# Fitting an antibody to a polar patch on a RanBP2-type domain

How does an antibody grip a surface made largely of charged side chains and exposed loop backbone? Water already satisfies such groups, so a binder must replace the hydrogen bonds it displaces while making use of the few oily side chains nearby. That was the problem posed by this site on a RanBP2-type domain-containing protein from Fusarium.

The target sequence was: MATTTTVVRKDHKKWKCNKNISGRLCGTVTSMSNIYCDKCDNRRQTDDEALASDESSIGRMYHLDTSLTEHWEYTSPEPL

The starting antibody Fv was: VH: EVQLQQSGVELVRAGSSVKMSCKASGYTITNYLMNWVKQRPGQGLEWIGYNPRKGKEPTYNEKFKGKTTLTVDKSSNTAYMQLRSLTSEDSAVYFCARANREEDKIGMDYWGQGTTLTVSS VL: DIQMTQIPSSLSASLGDRVSISCRASQDIKYNLNWYQQKPDGTIKLLIYFASNLQSGVPSRFSGSGSGTDYSLTISNLEQEDIATYFCQQDWNKPWTFGGGTKLEIK

In silico complex, binder last:
Amino acid sequence: MATTTTVVRKDHKKWKCNKNISGRLCGTVTSMSNIYCDKCDNRRQTDDEALASDESSIGRMYHLDTSLTEHWEYTSPEPL
Amino acid sequence: EVQLQQSGVELVRAGSSVKMSCKASGYTITNYLMNWVKQRPGQGLEWIGYNPRKGKEPTYNEKFKGKTTLTVDKSSNTAYMQLRSLTSEDSAVYFCARANREEDKIGMDYWGQGTTLTVSS
Amino acid sequence: DIQMTQIPSSLSASLGDRVSISCRASQDIKYNLNWYQQKPDGTIKLLIYFASNLQSGVPSRFSGSGSGTDYSLTISNLEQEDIATYFCQQDWNKPWTFGGGTKLEIK
């Protein structure tokens, strides 16, 4: 069941860069402790994927607002 | 205080190479991306790429990939851009500019004064 | 590549005026739009980042707005020191690209 929040979920450990670089998606996985992609150095942004520690997809960033607050949509249930 | 000091005016012959510098003070150059930007007379600004961070490879605009080589000397806190096989199309002012890496800031927050390159036949 | 269209290419205004400069992207850039000022001596500085955030040390008479593909820079209460060329720049997708510039003159 999808949920939306500005609070990073506890199992949200990594993110995948979905930035287009010269016609190709970056696809690099970075720790949530680093706001910048390890390969392309872009700030995590709208459409970047939210990942658990095993790199399974749990959602995406659906909006980065002008105050630079991240809005995440989680599409997988939070583990108990 | 952050400052970027670029090397002086370059007058070079077509077909040769040139290497220009951007010396950073007030911060450690390898902790931030150093962008390079081209400005031809009567034309806008073009992003060339940026010098590598510690342990990383340079990033290039594809348009400039065969033309340019970006390097950094950590001991002198200086970034370099080499342009090769020069033609009159390479005559321009070239800027270095630091990318902001603070969490709540984006953009190129400090710029060098520019290096004017003139390529002669 | 994302193309940035900047209008007008030049403008002339009086001291104290309010002016606006338009910047349109060829696709949605999700607020990833910066504004730069280039003084007549060639020096460049950042004014606005992420569409509407004022860079430290920039006078509050500068403001940015917009969303999607359409963005603007507004300068209120024009001063002599505002004589410059203004550039927008997107950093949504590489390569990063600039608008063509707007040359502002004070008459």

Every structure and change in binding described here came from a computational prediction, and none was measured. Numbering runs sequentially along each chain. Residues marked heavy or light belong to the antibody, and all others to the target. Each trial began from the best design so far, which we will call the template.

## 1. Heavy R101M and light F50I

With heavy R101M and light F50I, the antibody was predicted to bind far less avidly. Heavy Arg101 had formed a salt bridge with Asp41 and held Tyr36 through packing and a backbone hydrogen bond. Light Phe50 had rested against Leu64, Thr66 and Leu68. The variant could not be placed reliably on the target, and we cannot say which replacement did the damage.

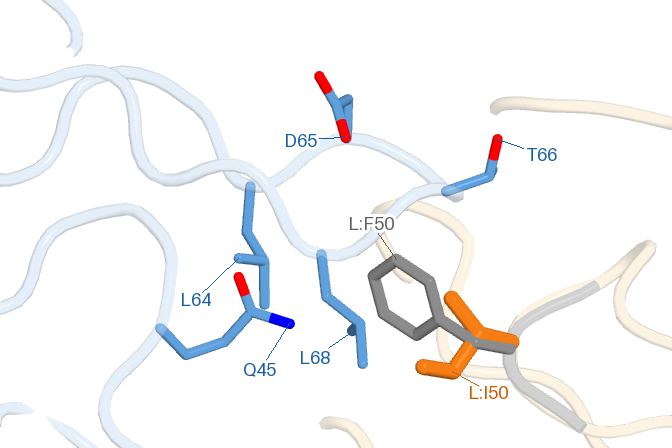
Light F50I, with the old side chain gray, the new one orange, and target residues including Leu64, Thr66 and Leu68 blue. Only one of the repeated predictions is pictured each time, with dashes for its possible hydrogen bonds; the text goes by what most predictions agree on, which may be fewer bonds.

## 2. Light N32I

The modelled complex with light N32I was less tight than the template's. A hydrogen bond to Gln45 gave way to simple packing, and contacts shifted around the heavy CDR3 loop. Isoleucine may have covered the glutamine's amide without offering it a partner.

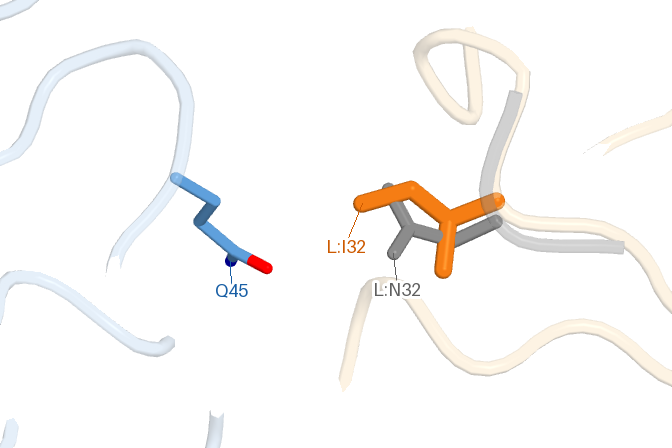
Light N32I beside target Gln45.

## 3. Light K94Y

Light K94Y was expected to come out ahead in a binding test, and it entered the template. The lysine had hydrogen-bonded to the backbone of Cys40. The tyrosine lay against Lys19, Ile21 and Asn42, hydrogen-bonded to Asn42, and paired its backbone with those of Asn20 and Ser22. Removing a positive charge near Lys19 may have let the two loops settle together.

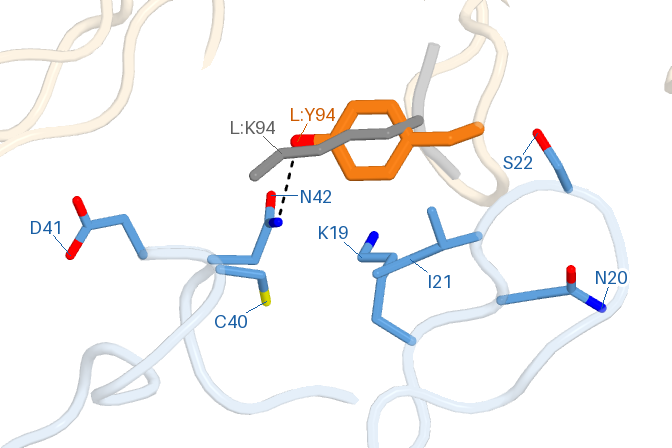
Light K94Y with target Lys19 through Ser22, Cys40 and Asn42.

## 4. Heavy L33V and D104N

Heavy L33V and D104N together were favorable for predicted binding, and both were kept. The smaller valine still touched Asp41. Heavy 104 stayed against Ile35 and Leu68, exchanged its salt bridge with Arg43 for a hydrogen bond, and added a backbone hydrogen bond to Tyr36. A neutral amide apparently sufficed beside Arg43, although either replacement could have supplied the gain.

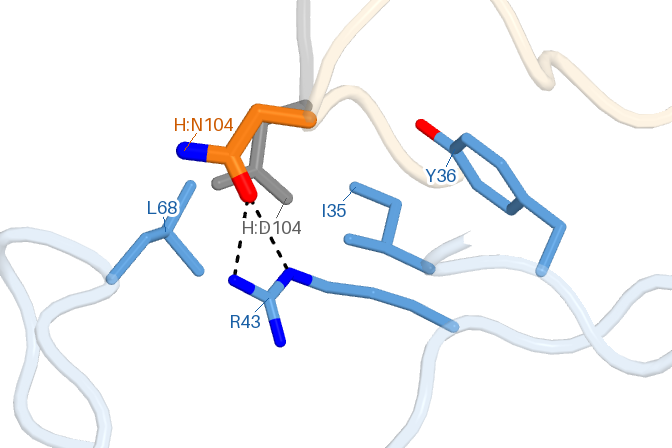
Heavy D104N among target Ile35, Tyr36, Arg43 and Leu68.

## 5. Light N32K

With light N32K, the antibody was expected to bind less avidly. Lysine preserved the hydrogen bond to Gln45 but brought its charge close to Lys19, and heavy Asn104 lost its bond to Tyr36. Repulsion between the lysines was a plausible cause.

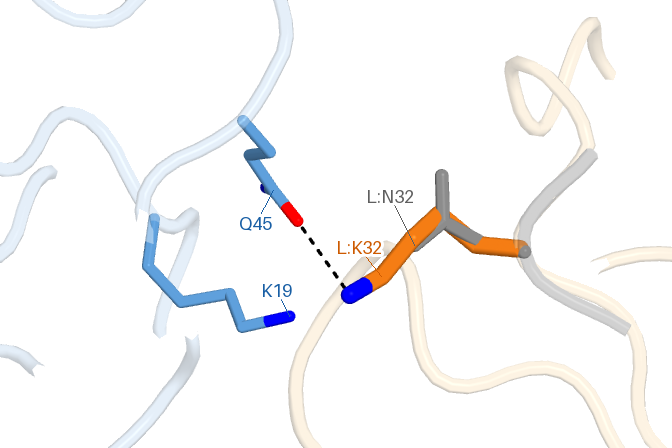
Light N32K near target Lys19 and Gln45.

## 6. Heavy K56R

The heavy K56R complex was computed to be about as tight as the template's, so the lysine stayed. Where lysine had no stable contact, arginine reached Asp38 and hydrogen-bonded to its backbone. The new bond perhaps only repaid the cost of displacing water.

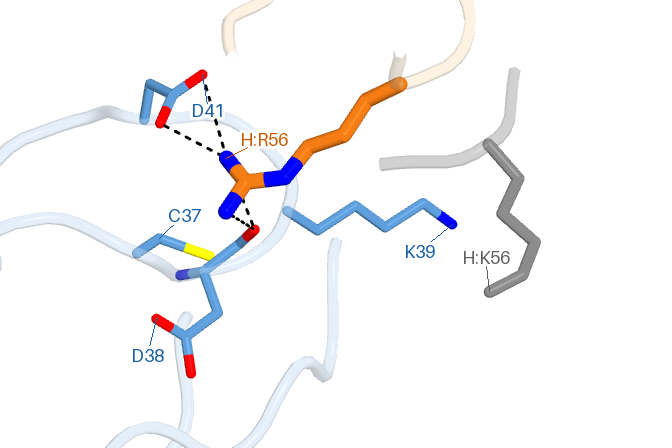
Heavy K56R with target Cys37, Asp38, Lys39 and Asp41.

## 7. Heavy K105V

Heavy K105V was predicted to finish level with the template and was not kept. Valine only grazed Tyr36 and Leu68, and heavy 104 and 105 both lost backbone hydrogen bonds to Tyr36. New bonds from heavy CDR2 to Asp38, Cys40 and Asp41 may have compensated.

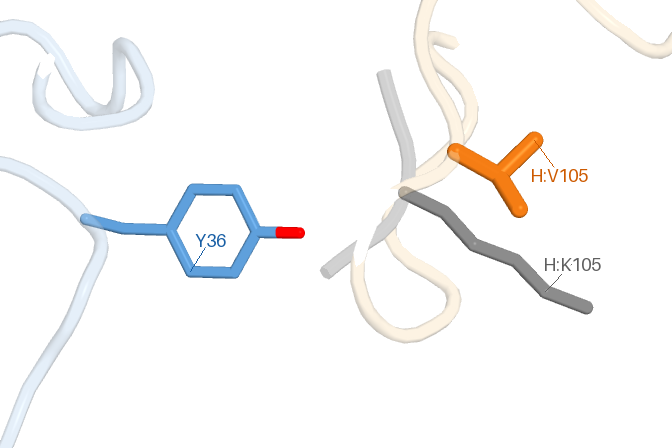
Heavy K105V beside target Tyr36.

## 8. Heavy R53F and light Y94N

Heavy R53F with light Y94N was unfavorable for modelled binding. Phenylalanine gave up the salt bridge to Asp41. Light Asn94 kept the backbone pairing and Ile21 contact but let go of Lys19 and Asn42. Either set of losses could have mattered.

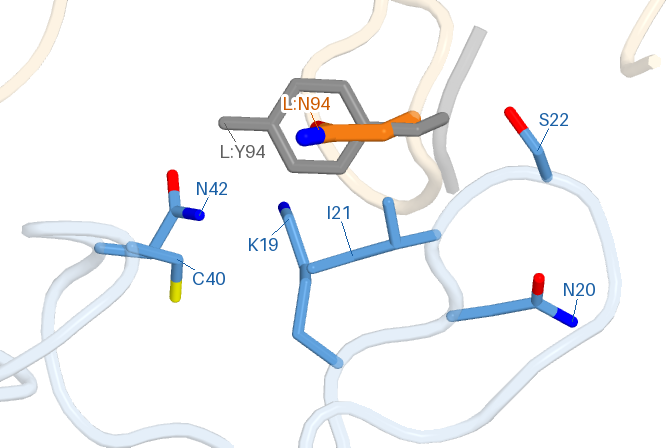
Light Y94N with target Lys19 through Ser22 and Asn42.

## 9. Light Y49D

With light Y49D, predicted binding weakened. This framework tyrosine had merely brushed Leu68, and aspartate made no lasting contact. Elsewhere, despite new heavy CDR2 bonds, heavy Arg101 lost its salt bridge to Asp41 and light Asn53 its bond to Thr66. The ring may have supported neighboring loops.

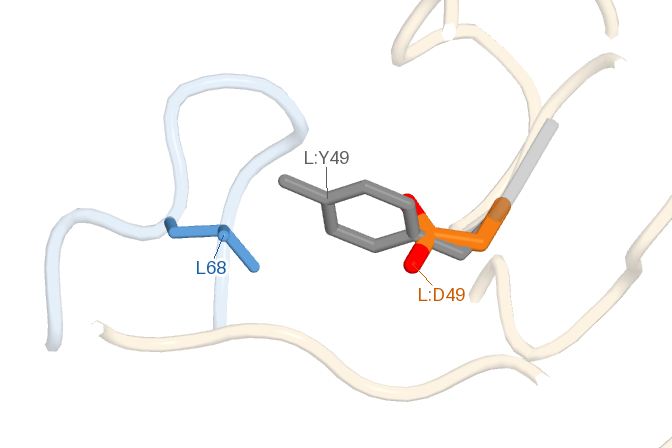
Light Y49D near target Leu68.

## 10. Heavy N104W and light W92H

The complex carrying heavy N104W and light W92H was modelled as far less tight than the template's. Heavy Trp104 lay against Ile35, Arg43 and Glu70, without the asparagine's hydrogen bonds or Leu68 contact. Light His92 kept a backbone bond to Lys19 but no longer covered Gln45 and Thr46. Disturbing two patches at once probably explained the large drop.

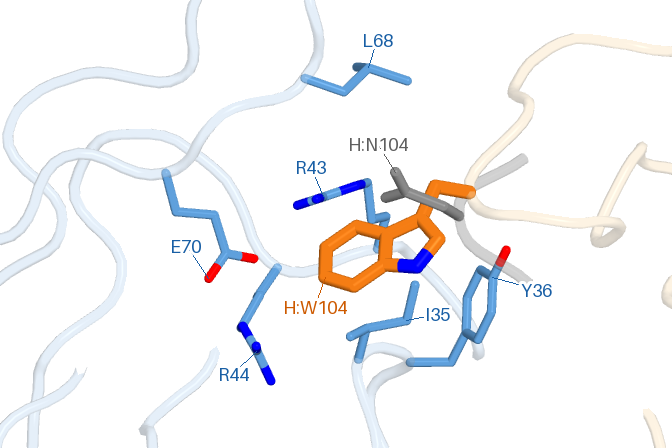
Heavy N104W among target Ile35, Tyr36, Arg43, Leu68 and Glu70.

## 11. Heavy E103L and light Y94S

Heavy E103L with light Y94S was expected to test about level with the template, which stayed unchanged. Heavy 103 had little contact to lose. Light Ser94 retained the backbone pairing and Ile21 contact, while heavy Tyr50 took up a hydrogen bond to Asn42. This suggested that the ring at light 94 was dispensable.

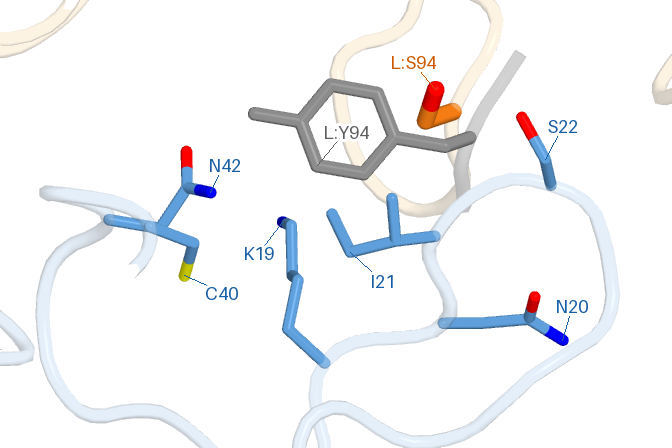
Light Y94S beside target Lys19 through Ser22 and Asn42.

## 12. Heavy A99E and light L33V

Heavy A99E with light L33V was favorable for computed binding, and both joined the template. Neither original residue had a stable target contact. Afterward, heavy Glu99 only skimmed Asn42, and light Val33 still had none.

Elsewhere, heavy Tyr50 bonded to the Cys40 backbone, heavy Pro52 met Asp41 and heavy Arg53 met Tyr36, while heavy 104 and 105 lost their bonds to Tyr36. The benefit may have come indirectly, through loop positioning, and could not be assigned to either replacement.

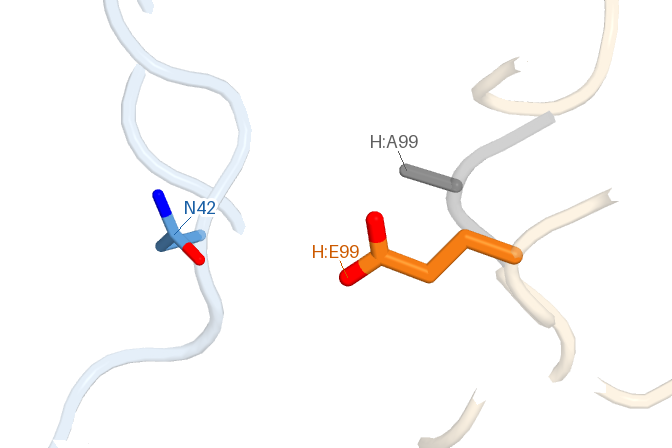
Heavy A99E near target Asn42.

## 13. Heavy R53F and light Y94V

With heavy R53F and light Y94V, the antibody was predicted to bind much as before, and neither was kept. Heavy Phe53 still touched Asp41 but lost the polar bonds to it and the Tyr36 contact. Light Val94 preserved the backbone pairing and Ile21 contact. Heavy Tyr50 and light Trp96 took over at Asn42, perhaps offsetting the losses.

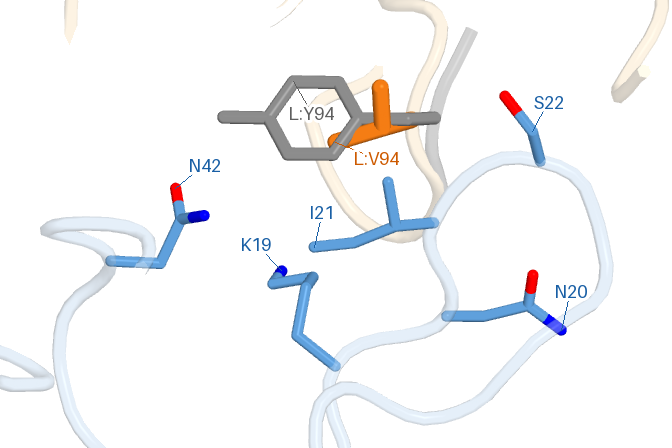
Light Y94V with target Lys19 through Ser22 and Asn42.

## 14. Heavy K56R and R101Q

The modelled complex with heavy K56R and R101Q was about as tight as before, so the template stood. Heavy Lys56 by now formed a salt bridge with Asp41, which arginine preserved. Heavy Gln101 lost a bond to the Asp41 backbone but stayed against Tyr36 and gained a backbone bond there. In this setting, heavy 101 seemed not to need a charge.

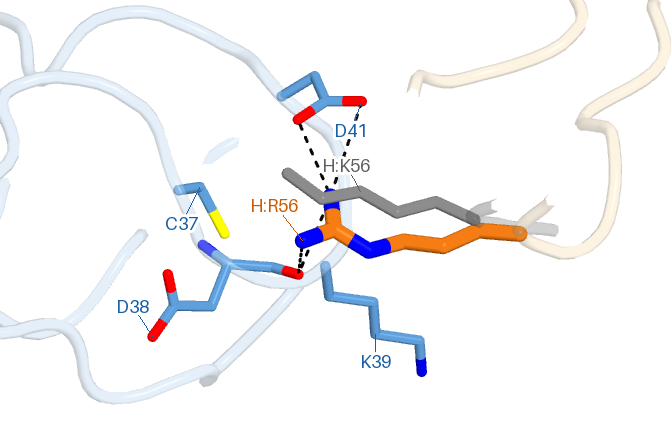
Heavy K56R beside target Cys37, Asp38, Lys39 and Asp41.

## 15. Heavy Y50D and light Y31V

Heavy Y50D with light Y31V was expected to fall behind the template. Heavy Asp50 lost the bond to the Cys40 backbone, and light Val31 touched Thr66 but no longer His63. Both side chains were probably too short to do the tyrosines' work, though their separate costs were unknown.

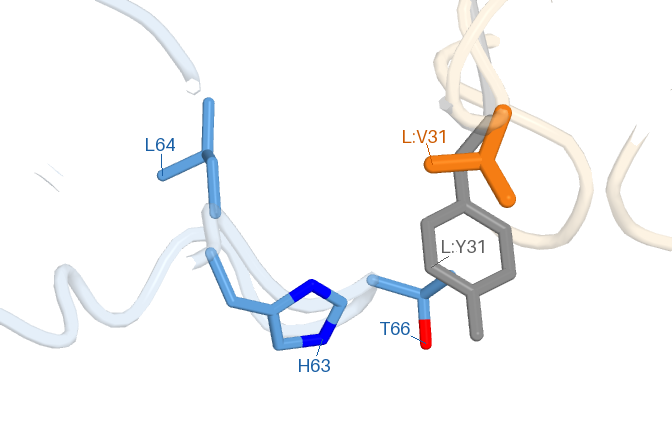
Light Y31V with target His63, Leu64 and Thr66.

## 16. Heavy P52L

Heavy P52L was unfavorable for predicted binding. Proline had rested on Asp41, whereas leucine met Cys40, and heavy Lys56 lost its Asp38 packing and Asp41 salt bridge. Proline's rigid ring may have held the loop in a shape that aimed its neighbors at the target.

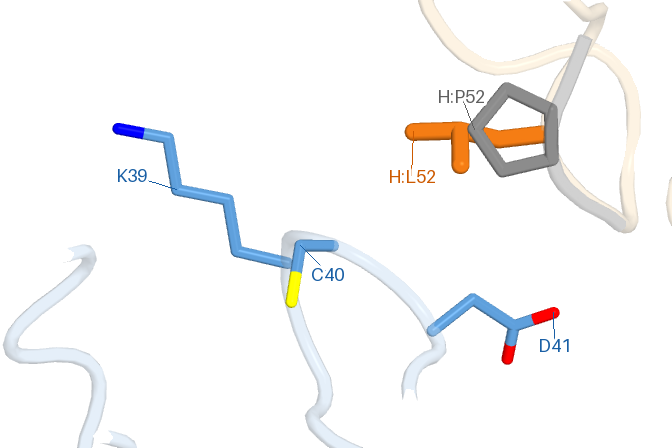
Heavy P52L beside target Lys39, Cys40 and Asp41.

## 17. Heavy N104R and light D91R

With heavy N104R and light D91R, the antibody was computed to bind less avidly. Heavy Arg104 stayed on Leu68 but bonded to the Ser67 backbone instead of Arg43. Light Arg91 lost the backbone bond to Lys19. Each put a positive charge where the former partner was also positive, a likely mismatch.

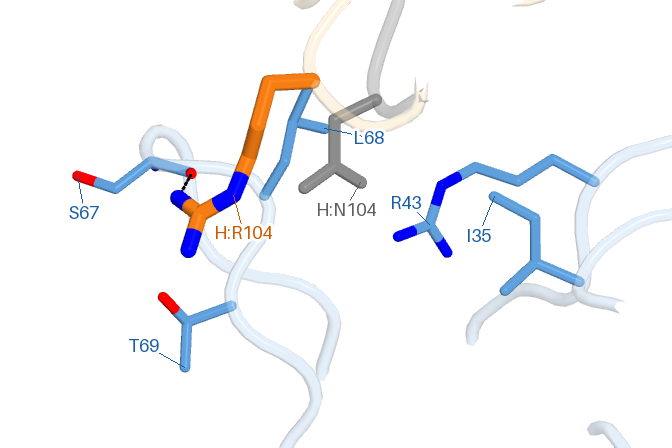
Heavy N104R among target Ile35, Arg43, Ser67 and Leu68.

## What the predictions favored

The best design was the template from trial 12, predicted to bind far better than the start. It carried heavy L33V, D104N and A99E, with light L33V and K94Y.

Its sequence was: VH: EVQLQQSGVELVRAGSSVKMSCKASGYTITNYVMNWVKQRPGQGLEWIGYNPRKGKEPTYNEKFKGKTTLTVDKSSNTAYMQLRSLTSEDSAVYFCARENREENKIGMDYWGQGTTLTVSS VL: DIQMTQIPSSLSASLGDRVSISCRASQDIKYNVNWYQQKPDGTIKLLIYFASNLQSGVPSRFSGSGSGTDYSLTISNLEQEDIATYFCQQDWNYPWTFGGGTKLEIK

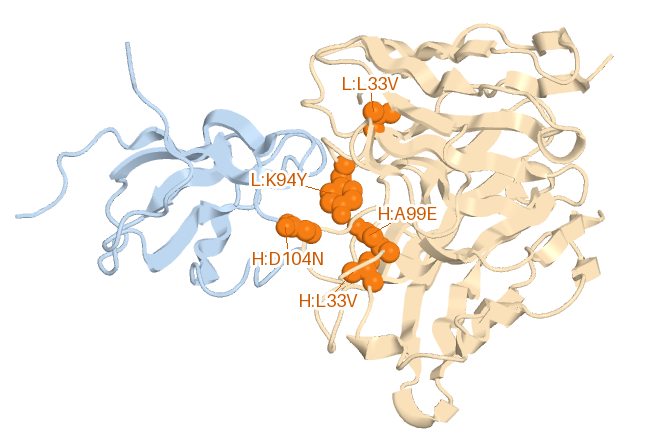
The final complex, with the target pale blue, the antibody pale orange, and side chains that differ from the start as orange spheres.

So what did this target want? On the light chain, the predictions favored an uncharged residue at 94 that paired its backbone with Asn20 and Ser22 and touched Ile21. Tyrosine served, and variants containing serine or valine held level, although one containing asparagine fell behind. Light Asn32 offered Gln45 a neutral polar partner. Aromatic rings at light 31, 50 and 92 covered the stretch from His63 to Leu68, along with Gln45 and Thr46.

On the heavy chain, the predictions favored Tyr50 and Pro52 against the target's Cys40 and Asp41. Heavy 53, 56 and 101 supplied positive side chains around Asp41 and Tyr36, though not every charge appeared necessary. A small amide at heavy 104 suited the space between Arg43 and Leu68.

The predictions argued against an oily residue at light 32, added positive charge facing Lys19 or Arg43, and disturbing likely supports such as light Tyr49 and heavy Pro52. Paired replacements also cautioned, less conclusively, against bulk at heavy 104 and against shrinking the rings at heavy 50 and light 31, 50 and 92.